# Minibinder substitutions against a betaproteobacterial oxidoreductase

The target is an oxidoreductase from Betaproteobacteria, possibly a single domain of the full protein. Its binding site is formed by helices and adjoining loops, and is approached here by a helical minibinder of 84 residues.

Target sequence: MPELILNGAVVADTFVRIAEVDDLAQLPVDQDVLAPLSVWQAMPERLIDRAGRRGLLLAPDADPTQAQPFFSRLDVIAVEFPSMVDGRGFSLAYLLRTRLGWRGELRAVGPLLRDQLQMLARVGFDAMSLREGQDLHAALSSLRDFSAPYQGSADEARPLFARASLESSHV

Starting binder: GIEELLEEFFKYMFDFFKKNKDIKFTPEEKKRLFKLMWKFIELLMKIAEEEDDDDDDEELEDELREVMIDFFDFFDQVKKRNNQ

Backbone model:
């Protein structure tokens, strides 16, 4: 079972990506499924009537306003990052979170680097896959490093991962 | 204002990557791009925190224009190198 980082923990990724509605016939009815916008627009009942969790996979050039009619039926929105240098997914996350009101799980999928986890979290992703070969537990340990003995107070952070930066003990 | 600029910038980003799917970045260009992305993300969060009822913030609008120009200049430089 592949893994991803979700809400600061390494968990199993139970979602299978489909390309077309006919792909559903080959899957258990309780399989968690990520379907493209075209499937959701064409035959949403085929996804809604399943026992598994339902997800929407957004291509990097998608219009996220077209996802909005399905928000009440979605468990996950996943945003595809074609490469580590393609920044369109950050714009999609911003729009989904701040303009369209998506409050569910927001997942970044693609060949992302450890150094990008902070950016992803900052803009509102709570689930992340990394480039193959990355150690998810090591990457997660970097993100969780708020062990400074004194934080002063409860400012900021919102586990925002300013931590993965090389923080000197004093500056 | 800010909403129109953001919409314009997002459209630019979408069009750029749609048209330049095979563009390659050098290690130095990746480093610069990550710094620009961080600057952009922090600005987005600042805009998100500033509430719509005070959306006539000229300082924030000027910051956004600066970030947009930095991205335009950077991507133009990368395109020129890739087309050479």
């Amino acid at each position: 079972m592949p893994e991803l980082i979700l809400n600061g923990a390494v968990v199993a990724d139970t979602f299978v990506r489909i390309a077309e509605v006919d792909d559903l016939a080959q899957l258990p009815v309780d399989q968690d499924v990520l379907a493209p916008l075209s499937v959701w627009q064409a035959m949403p009942e085929r996804l809604i009537d399943r026992a598994g969790r339902r997800g929407l996979l957004l291509a990097p050039d998608a219009d996220p306003t077209q996802a909005q009619p399905f928000f009440s039926r979605l468990d996950v929105i996943a945003v595809e990052f074609p490469s580590m240098v393609d920044g369109r997914g950050f714009s999609l996350a911003y729009l989904l979170r701040t303009r369209l009101g998506w409050r569910g799980e927001l997942r970044a999928v693609g060949p992302l680097l450890r150094d990008q986890l902070q950016m992803l979290a900052r803009v509102g992703f709570d689930a992340m896959s990394l480039r193959e070969g990355q150690d998810l537990h090591a990457a997660l340990s970097s993100l969780r490093d708020f062990s400074a003995p004194y934080q002063g107070s409860a400012d900021e952070a919102r586990p925002l991962f300013a931590r993965a930066s090389l923080e000197s003990s004093h500056v | 204002g800010i909403e129109e600029l953001l919409e314009e910038f997002f459209k630019y980003m979408f069009d750029f990557f749609k048209k330049n799917k095979d563009i390659k970045f050098t290690p130095e260009e990746k480093k610069r791009l990550f710094k620009l992305m961080w600057k952009f993300i922090e600005l987005l969060m600042k805009i998100a925190e500033e509430e719509d009822d005070d959306d006539d913030d000229e300082e924030l609008e000027d910051e956004l224009r600066e970030v947009m120009i930095d991205f335009f200049d950077f991507f133009d430089q990368v395109k020129k190198r890739n087309n050479q």

In the starting model, the binder's first helix runs along target Arg88, Tyr94 and Arg99. Its second helix covers target Phe90, Met119 and Arg122, and reaches Val85 in a loop. All structures, and all verdicts on whether binding improves, declines or holds, come from computation rather than measurement.

Each substitution is made in the binder, and each variant is compared with the template, meaning the best design so far.

## W38Y

Binder Trp38, in the second helix, rests against target Gln118, Met119 and Arg122. With tyrosine here, predicted binding is essentially unchanged, and the template stays. The smaller ring retains only Met119, suggesting that tryptophan's extra reach adds little.

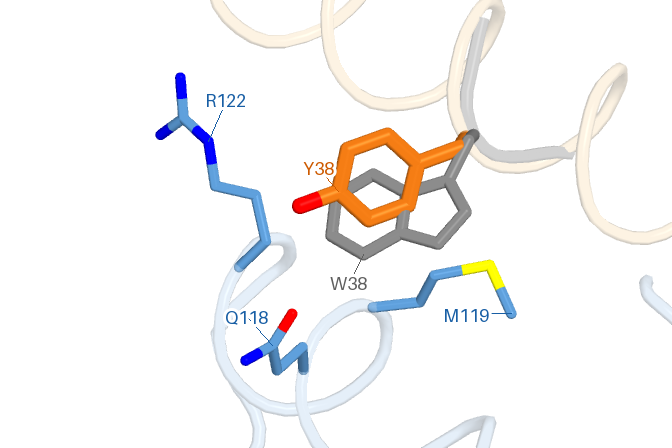
W38Y near target Gln118, Met119 and Arg122, with the old side chain gray, the new one orange and target residues blue. Throughout, dashed lines are the polar contacts of just the one model drawn; only those that persist from model to model count as bonds in the text.

## F17K

In the first helix, binder Phe17 lies across target Val85, Asp86 and Arg88. Lysine is predicted to diminish binding sharply, and the variant has no reliable docked structure. Losing a flat, nonpolar face while bringing positive charge near Arg88 probably accounts for this.

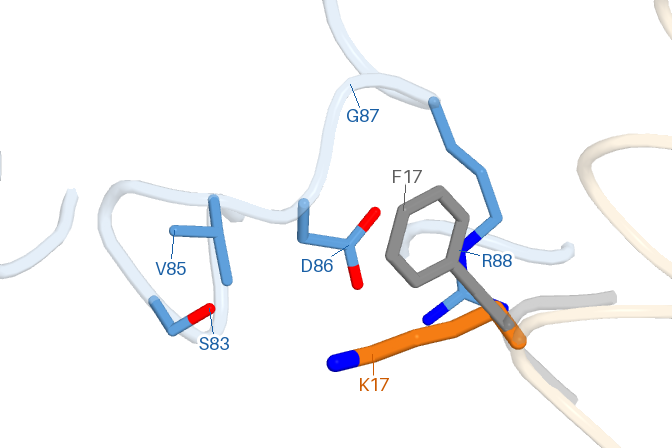
F17K overlaid on the template's pose, near target Val85, Asp86 and Arg88.

## K30A/M45Q

Both positions belong to the binder's second helix: Lys30 grazes target Met84 and Val85, while Met45 meets Arg122 and Val123. The pair ranks far worse and cannot be placed with confidence. Glutamine may suit the nonpolar Val123 poorly, but the two effects cannot be separated.

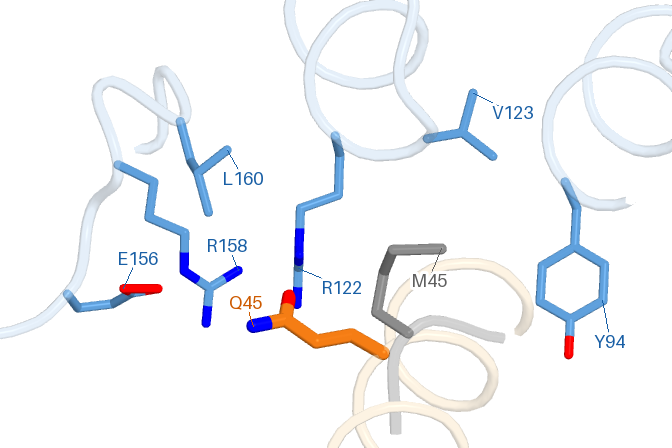
M45Q overlaid on the template's pose, near target Arg122 and Val123.

## L44I

Binder Leu44, in the second helix, leans against target Tyr94. Isoleucine is expected to reduce affinity greatly, leaving the binding mode uncertain. The two residues are isomers, so shape is the likely issue: branching nearer the backbone may spoil the fit against the ring.

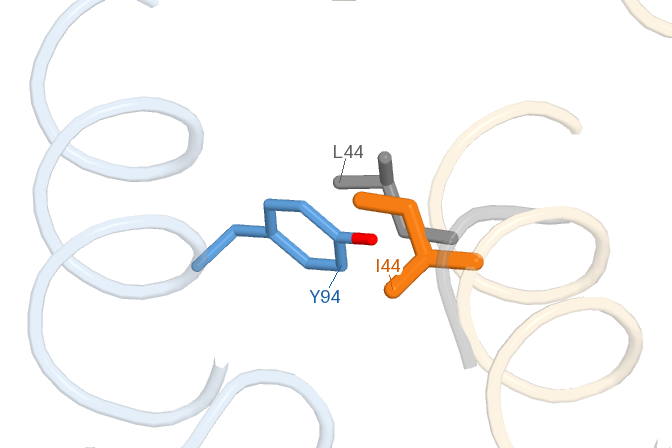
L44I overlaid on the template's pose, beside target Tyr94.

## M45E

This variant changes only binder Met45, the neighbor of target Arg122 and Val123. It ranks worse. Glutamate forms a salt bridge with Arg122 but gives up Val123, and the new ion pair apparently does not repay the loss of a nonpolar side chain.

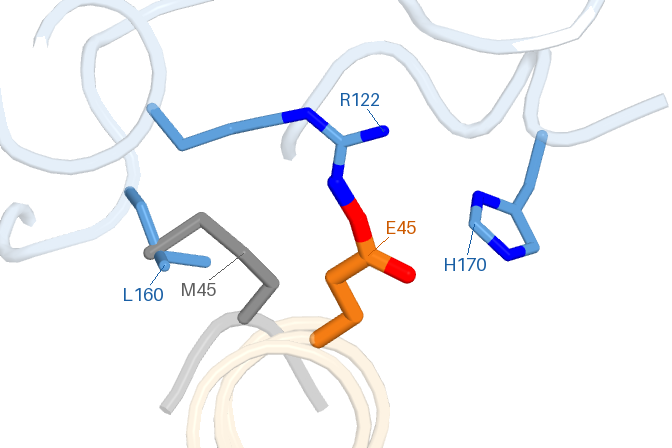
M45E near target Arg122 and Leu160, with the template binder overlaid on the variant's pose.

## F34S

Binder Phe34 extends from the second helix to target Gln116 and Met119. Serine is predicted to diminish binding severely, and no dependable pose emerges. A small hydroxyl side chain presumably leaves bare the surface that the ring covered.

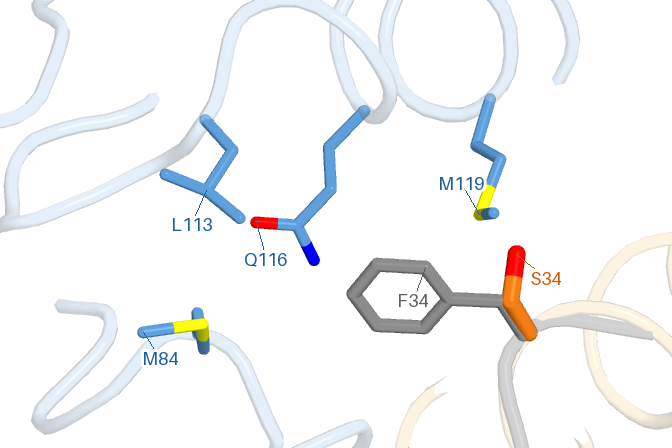
F34S overlaid on the template's pose, near target Gln116 and Met119.

## E42R

Binder Glu42, in the second helix, forms a salt bridge with target Arg122. The charge reversal ranks far worse and yields no trustworthy complex. Repulsion between the two arginines is a plausible cause, beyond simply removing the bridge.

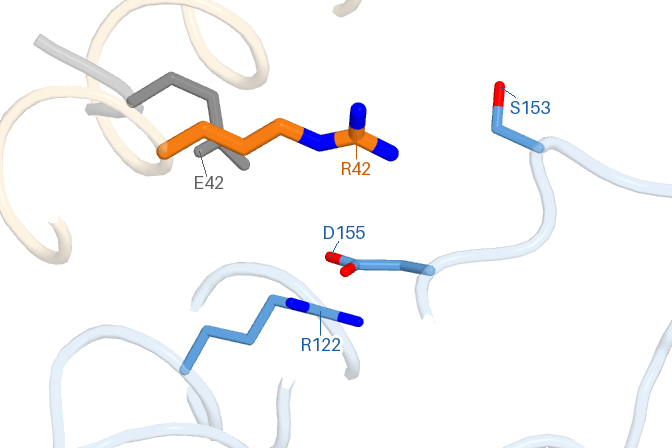
E42R near target Arg122, Ser153 and Asp155.

## K18W

Binder Lys18, in the first helix, just reaches target Arg88. Tryptophan leaves expected affinity about level and is not adopted. It only brushes Asp61 and Arg88, while binder Lys30 settles against Val85. The position seems too peripheral to exploit a large ring.

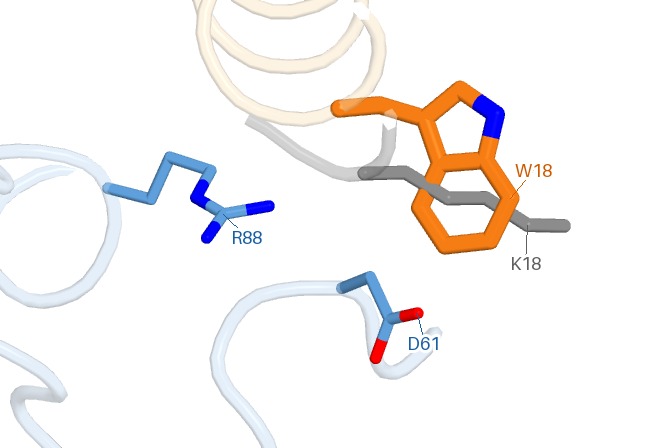
K18W near target Asp61 and Arg88.

## F25R/A48G

Binder Phe25, in the loop after the first helix, sits against target Val85; Ala48, in the second helix, lightly contacts Tyr94 and Thr98. Together the substitutions are expected to reduce affinity steeply, and the docking becomes unreliable. Arginine may be a poor partner for valine, and glycine may loosen the helix; either could be responsible.

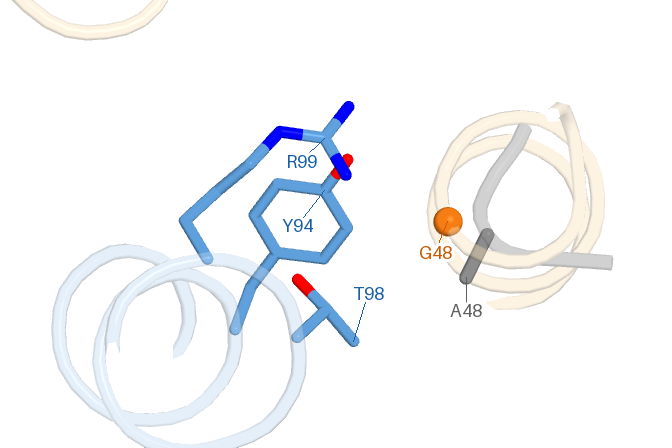
A48G near target Tyr94, Thr98 and Arg99.

## I41W

From the middle of the second helix, binder Ile41 nestles among target Phe90, Met119, Arg122 and Val123. Tryptophan ranks far worse, with no credible bound arrangement. This enclosed spot probably has too little room for an indole ring.

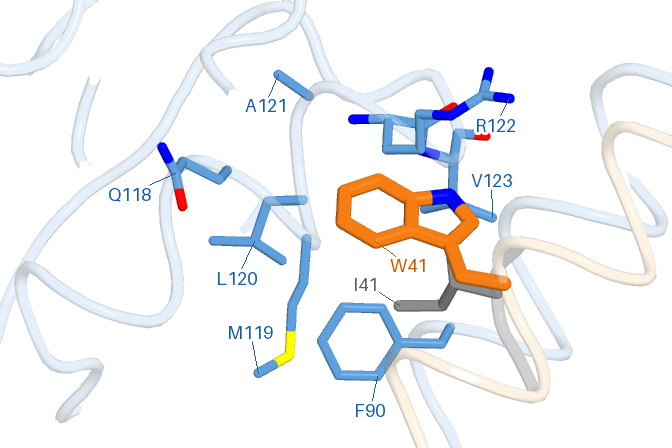
I41W overlaid on the template's pose, among target Phe90, Met119, Arg122 and Val123.

## K30R/E42S

These substitutions replace binder Lys30, at the fringe of target Met84 and Val85, and Glu42, the partner of Arg122. The variant ranks about the same, so the template is unchanged. Arg30 lies more fully against Met84 and Val85, while Ser42 only skims Arg122. Either the salt bridge is dispensable or the added contact offsets its loss.

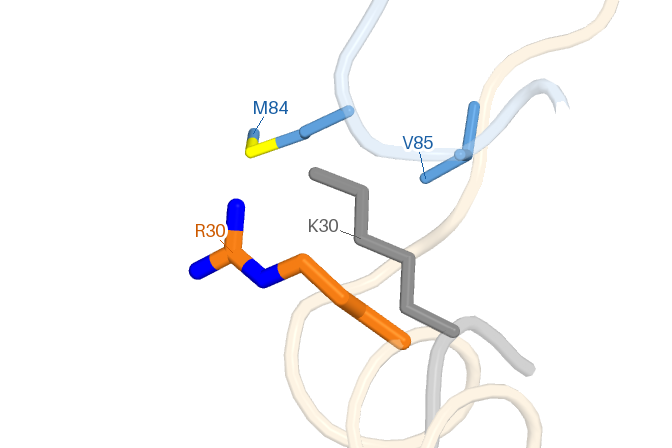
K30R beside target Met84 and Val85.

## L6F

Early in the first helix, binder Leu6 contacts target Tyr94. Phenylalanine is predicted to diminish binding. It still meets Tyr94, so the contacts do not explain the decline.

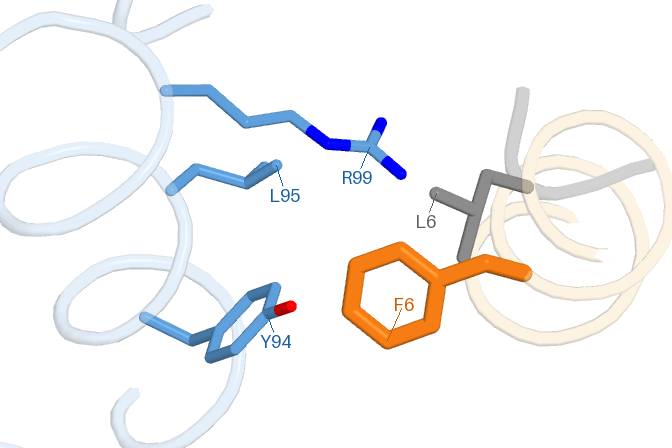
L6F near target Tyr94, Leu95 and Arg99.

## I41V

Binder Ile41, surrounded by target Phe90, Met119, Arg122 and Val123, is shortened by one carbon. This is expected to enhance affinity, and the variant becomes the template. Val41 keeps Phe90 and Arg122 but releases Met119 and Val123, and binder Phe34 also loses Met119. Taken with I41W, the result suggests a cramped spot where less bulk lets the helix seat more comfortably.

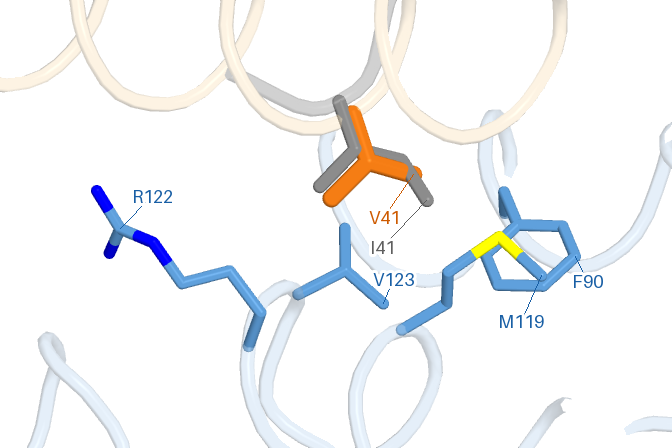
I41V among target Phe90, Met119, Arg122 and Val123.

## L6N/F40W

Binder Leu6 rests on target Tyr94, and Phe40, in the second helix, makes glancing contact with Ser91. The combination ranks worse than the I41V template. Trp40 reaches Gly87 and Phe90, and binder Glu42 draws closer to Arg122, but Asn6 scarcely meets Tyr94. Losing leucine's fit may outweigh the added contacts, though tryptophan could itself be unfavorable.

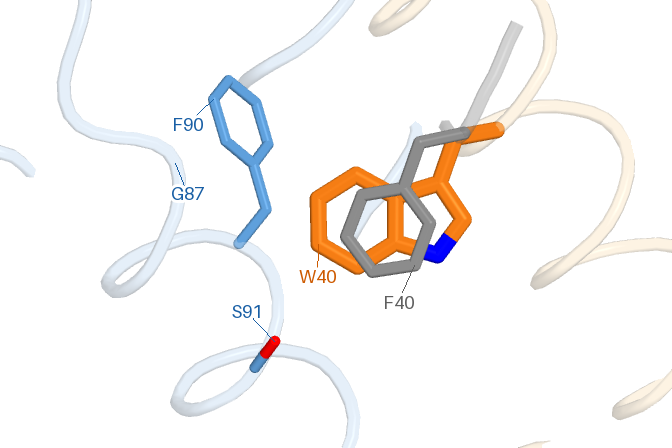
F40W near target Gly87, Phe90 and Ser91.

## M37N

In the current template, binder Met37 of the second helix lies against target Phe90. Asparagine is predicted to boost binding and is carried forward with I41V.

Asn37 hydrogen-bonds to the backbone of target Val85 while contacting Phe90 and Met119. Binder Phe34 and Val41 regain Met119; Phe34 also trades Leu113 for Asp115, and Phe17 loses Val85. The short amide probably helps by satisfying an exposed backbone group in the target loop, which methionine cannot do well.

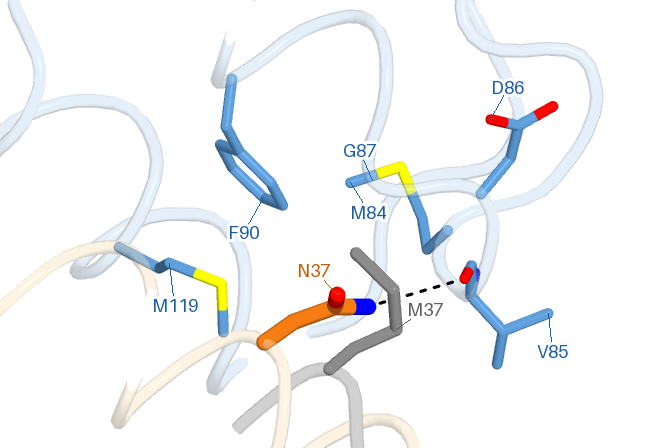
M37N near target Val85, Phe90 and Met119.

## F10P/M45L

Binder Phe10, in the first helix, covers target Ser91, Tyr94 and Leu95, while Met45 now contacts Arg122. The variant ranks far worse, and its placement is unresolved. Proline is the likelier culprit, since it removes the ring and interrupts helical hydrogen bonding, but leucine's own effect is unknown.

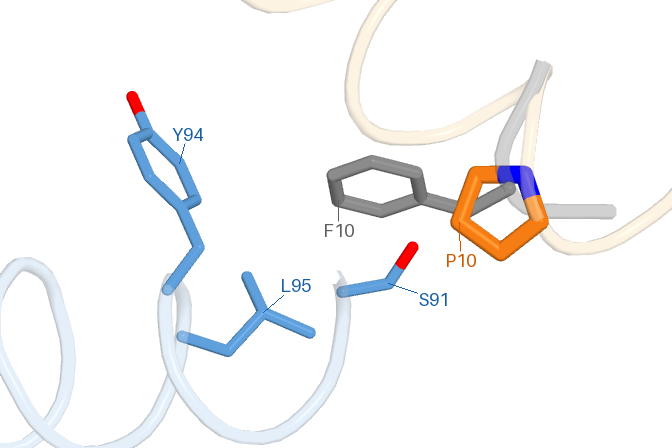
F10P overlaid on the template's pose, near target Ser91, Tyr94 and Leu95.

## F14Q/M45V

Binder Phe14, in the first helix, now lies beside target Asp61, and Met45 beside Arg122. Changing both is expected to enhance affinity, and this variant becomes the template.

Gln14 keeps Asp61 and adds a hydrogen bond to the backbone of target Pro60. Val45 maintains the Arg122 contact, and binder Leu44 gains Phe90. An amide plausibly suits the polar loop better than a phenyl ring, while valine stays nonpolar with less bulk. Neither substitution can be credited alone.

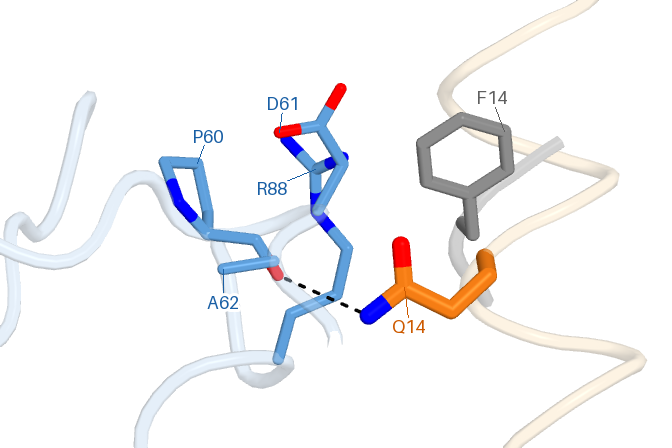
F14Q near target Pro60, Asp61, Ala62 and Arg88.

## The resulting design

The best design overall is F14Q/M37N/I41V/M45V. It ranks far better than the starting binder, and its interface is predicted with confidence.

Final binder: GIEELLEEFFKYMQDFFKKNKDIKFTPEEKKRLFKLNWKFVELLVKIAEEEDDDDDDEELEDELREVMIDFFDFFDQVKKRNNQ

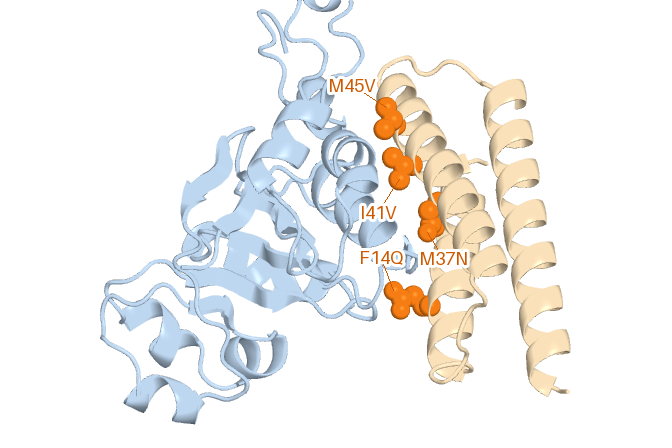
The final complex, with the target pale blue, the binder pale orange and side chains that differ from the start shown as orange spheres.

## What this target wants from a binder

The predictions favor a nonpolar core with closely fitted side chains. Binder Phe17 by target Asp86 and Arg88, and Phe34 by Gln116 and Met119, are best left aromatic. Leucine is favored at binder positions 6 and 44, both against target Tyr94, and compact valine at 41, against Phe90 and Met119. Binder Phe10 over target Tyr94 and Leu95, and Phe25 on Val85, also look worth keeping, though each was changed only in a pair.

Along the target's loops, the models favor amides that reach the backbone: binder Asn37 to Val85 and, on joint evidence with Val45, Gln14 to Pro60. Binder Glu3 and Glu42 complement target Arg99 and Arg122, although the first is untested and the second may be replaceable by a neutral residue. Binder position 38 accepts tyrosine, and position 18 tolerates tryptophan.

The predictions argue against positive charge at binder positions 17 and 42, glutamate at 45, large rings at 6 and 41, serine at 34 and isoleucine at 44. Proline or glycine within the contacting helices also warrants caution.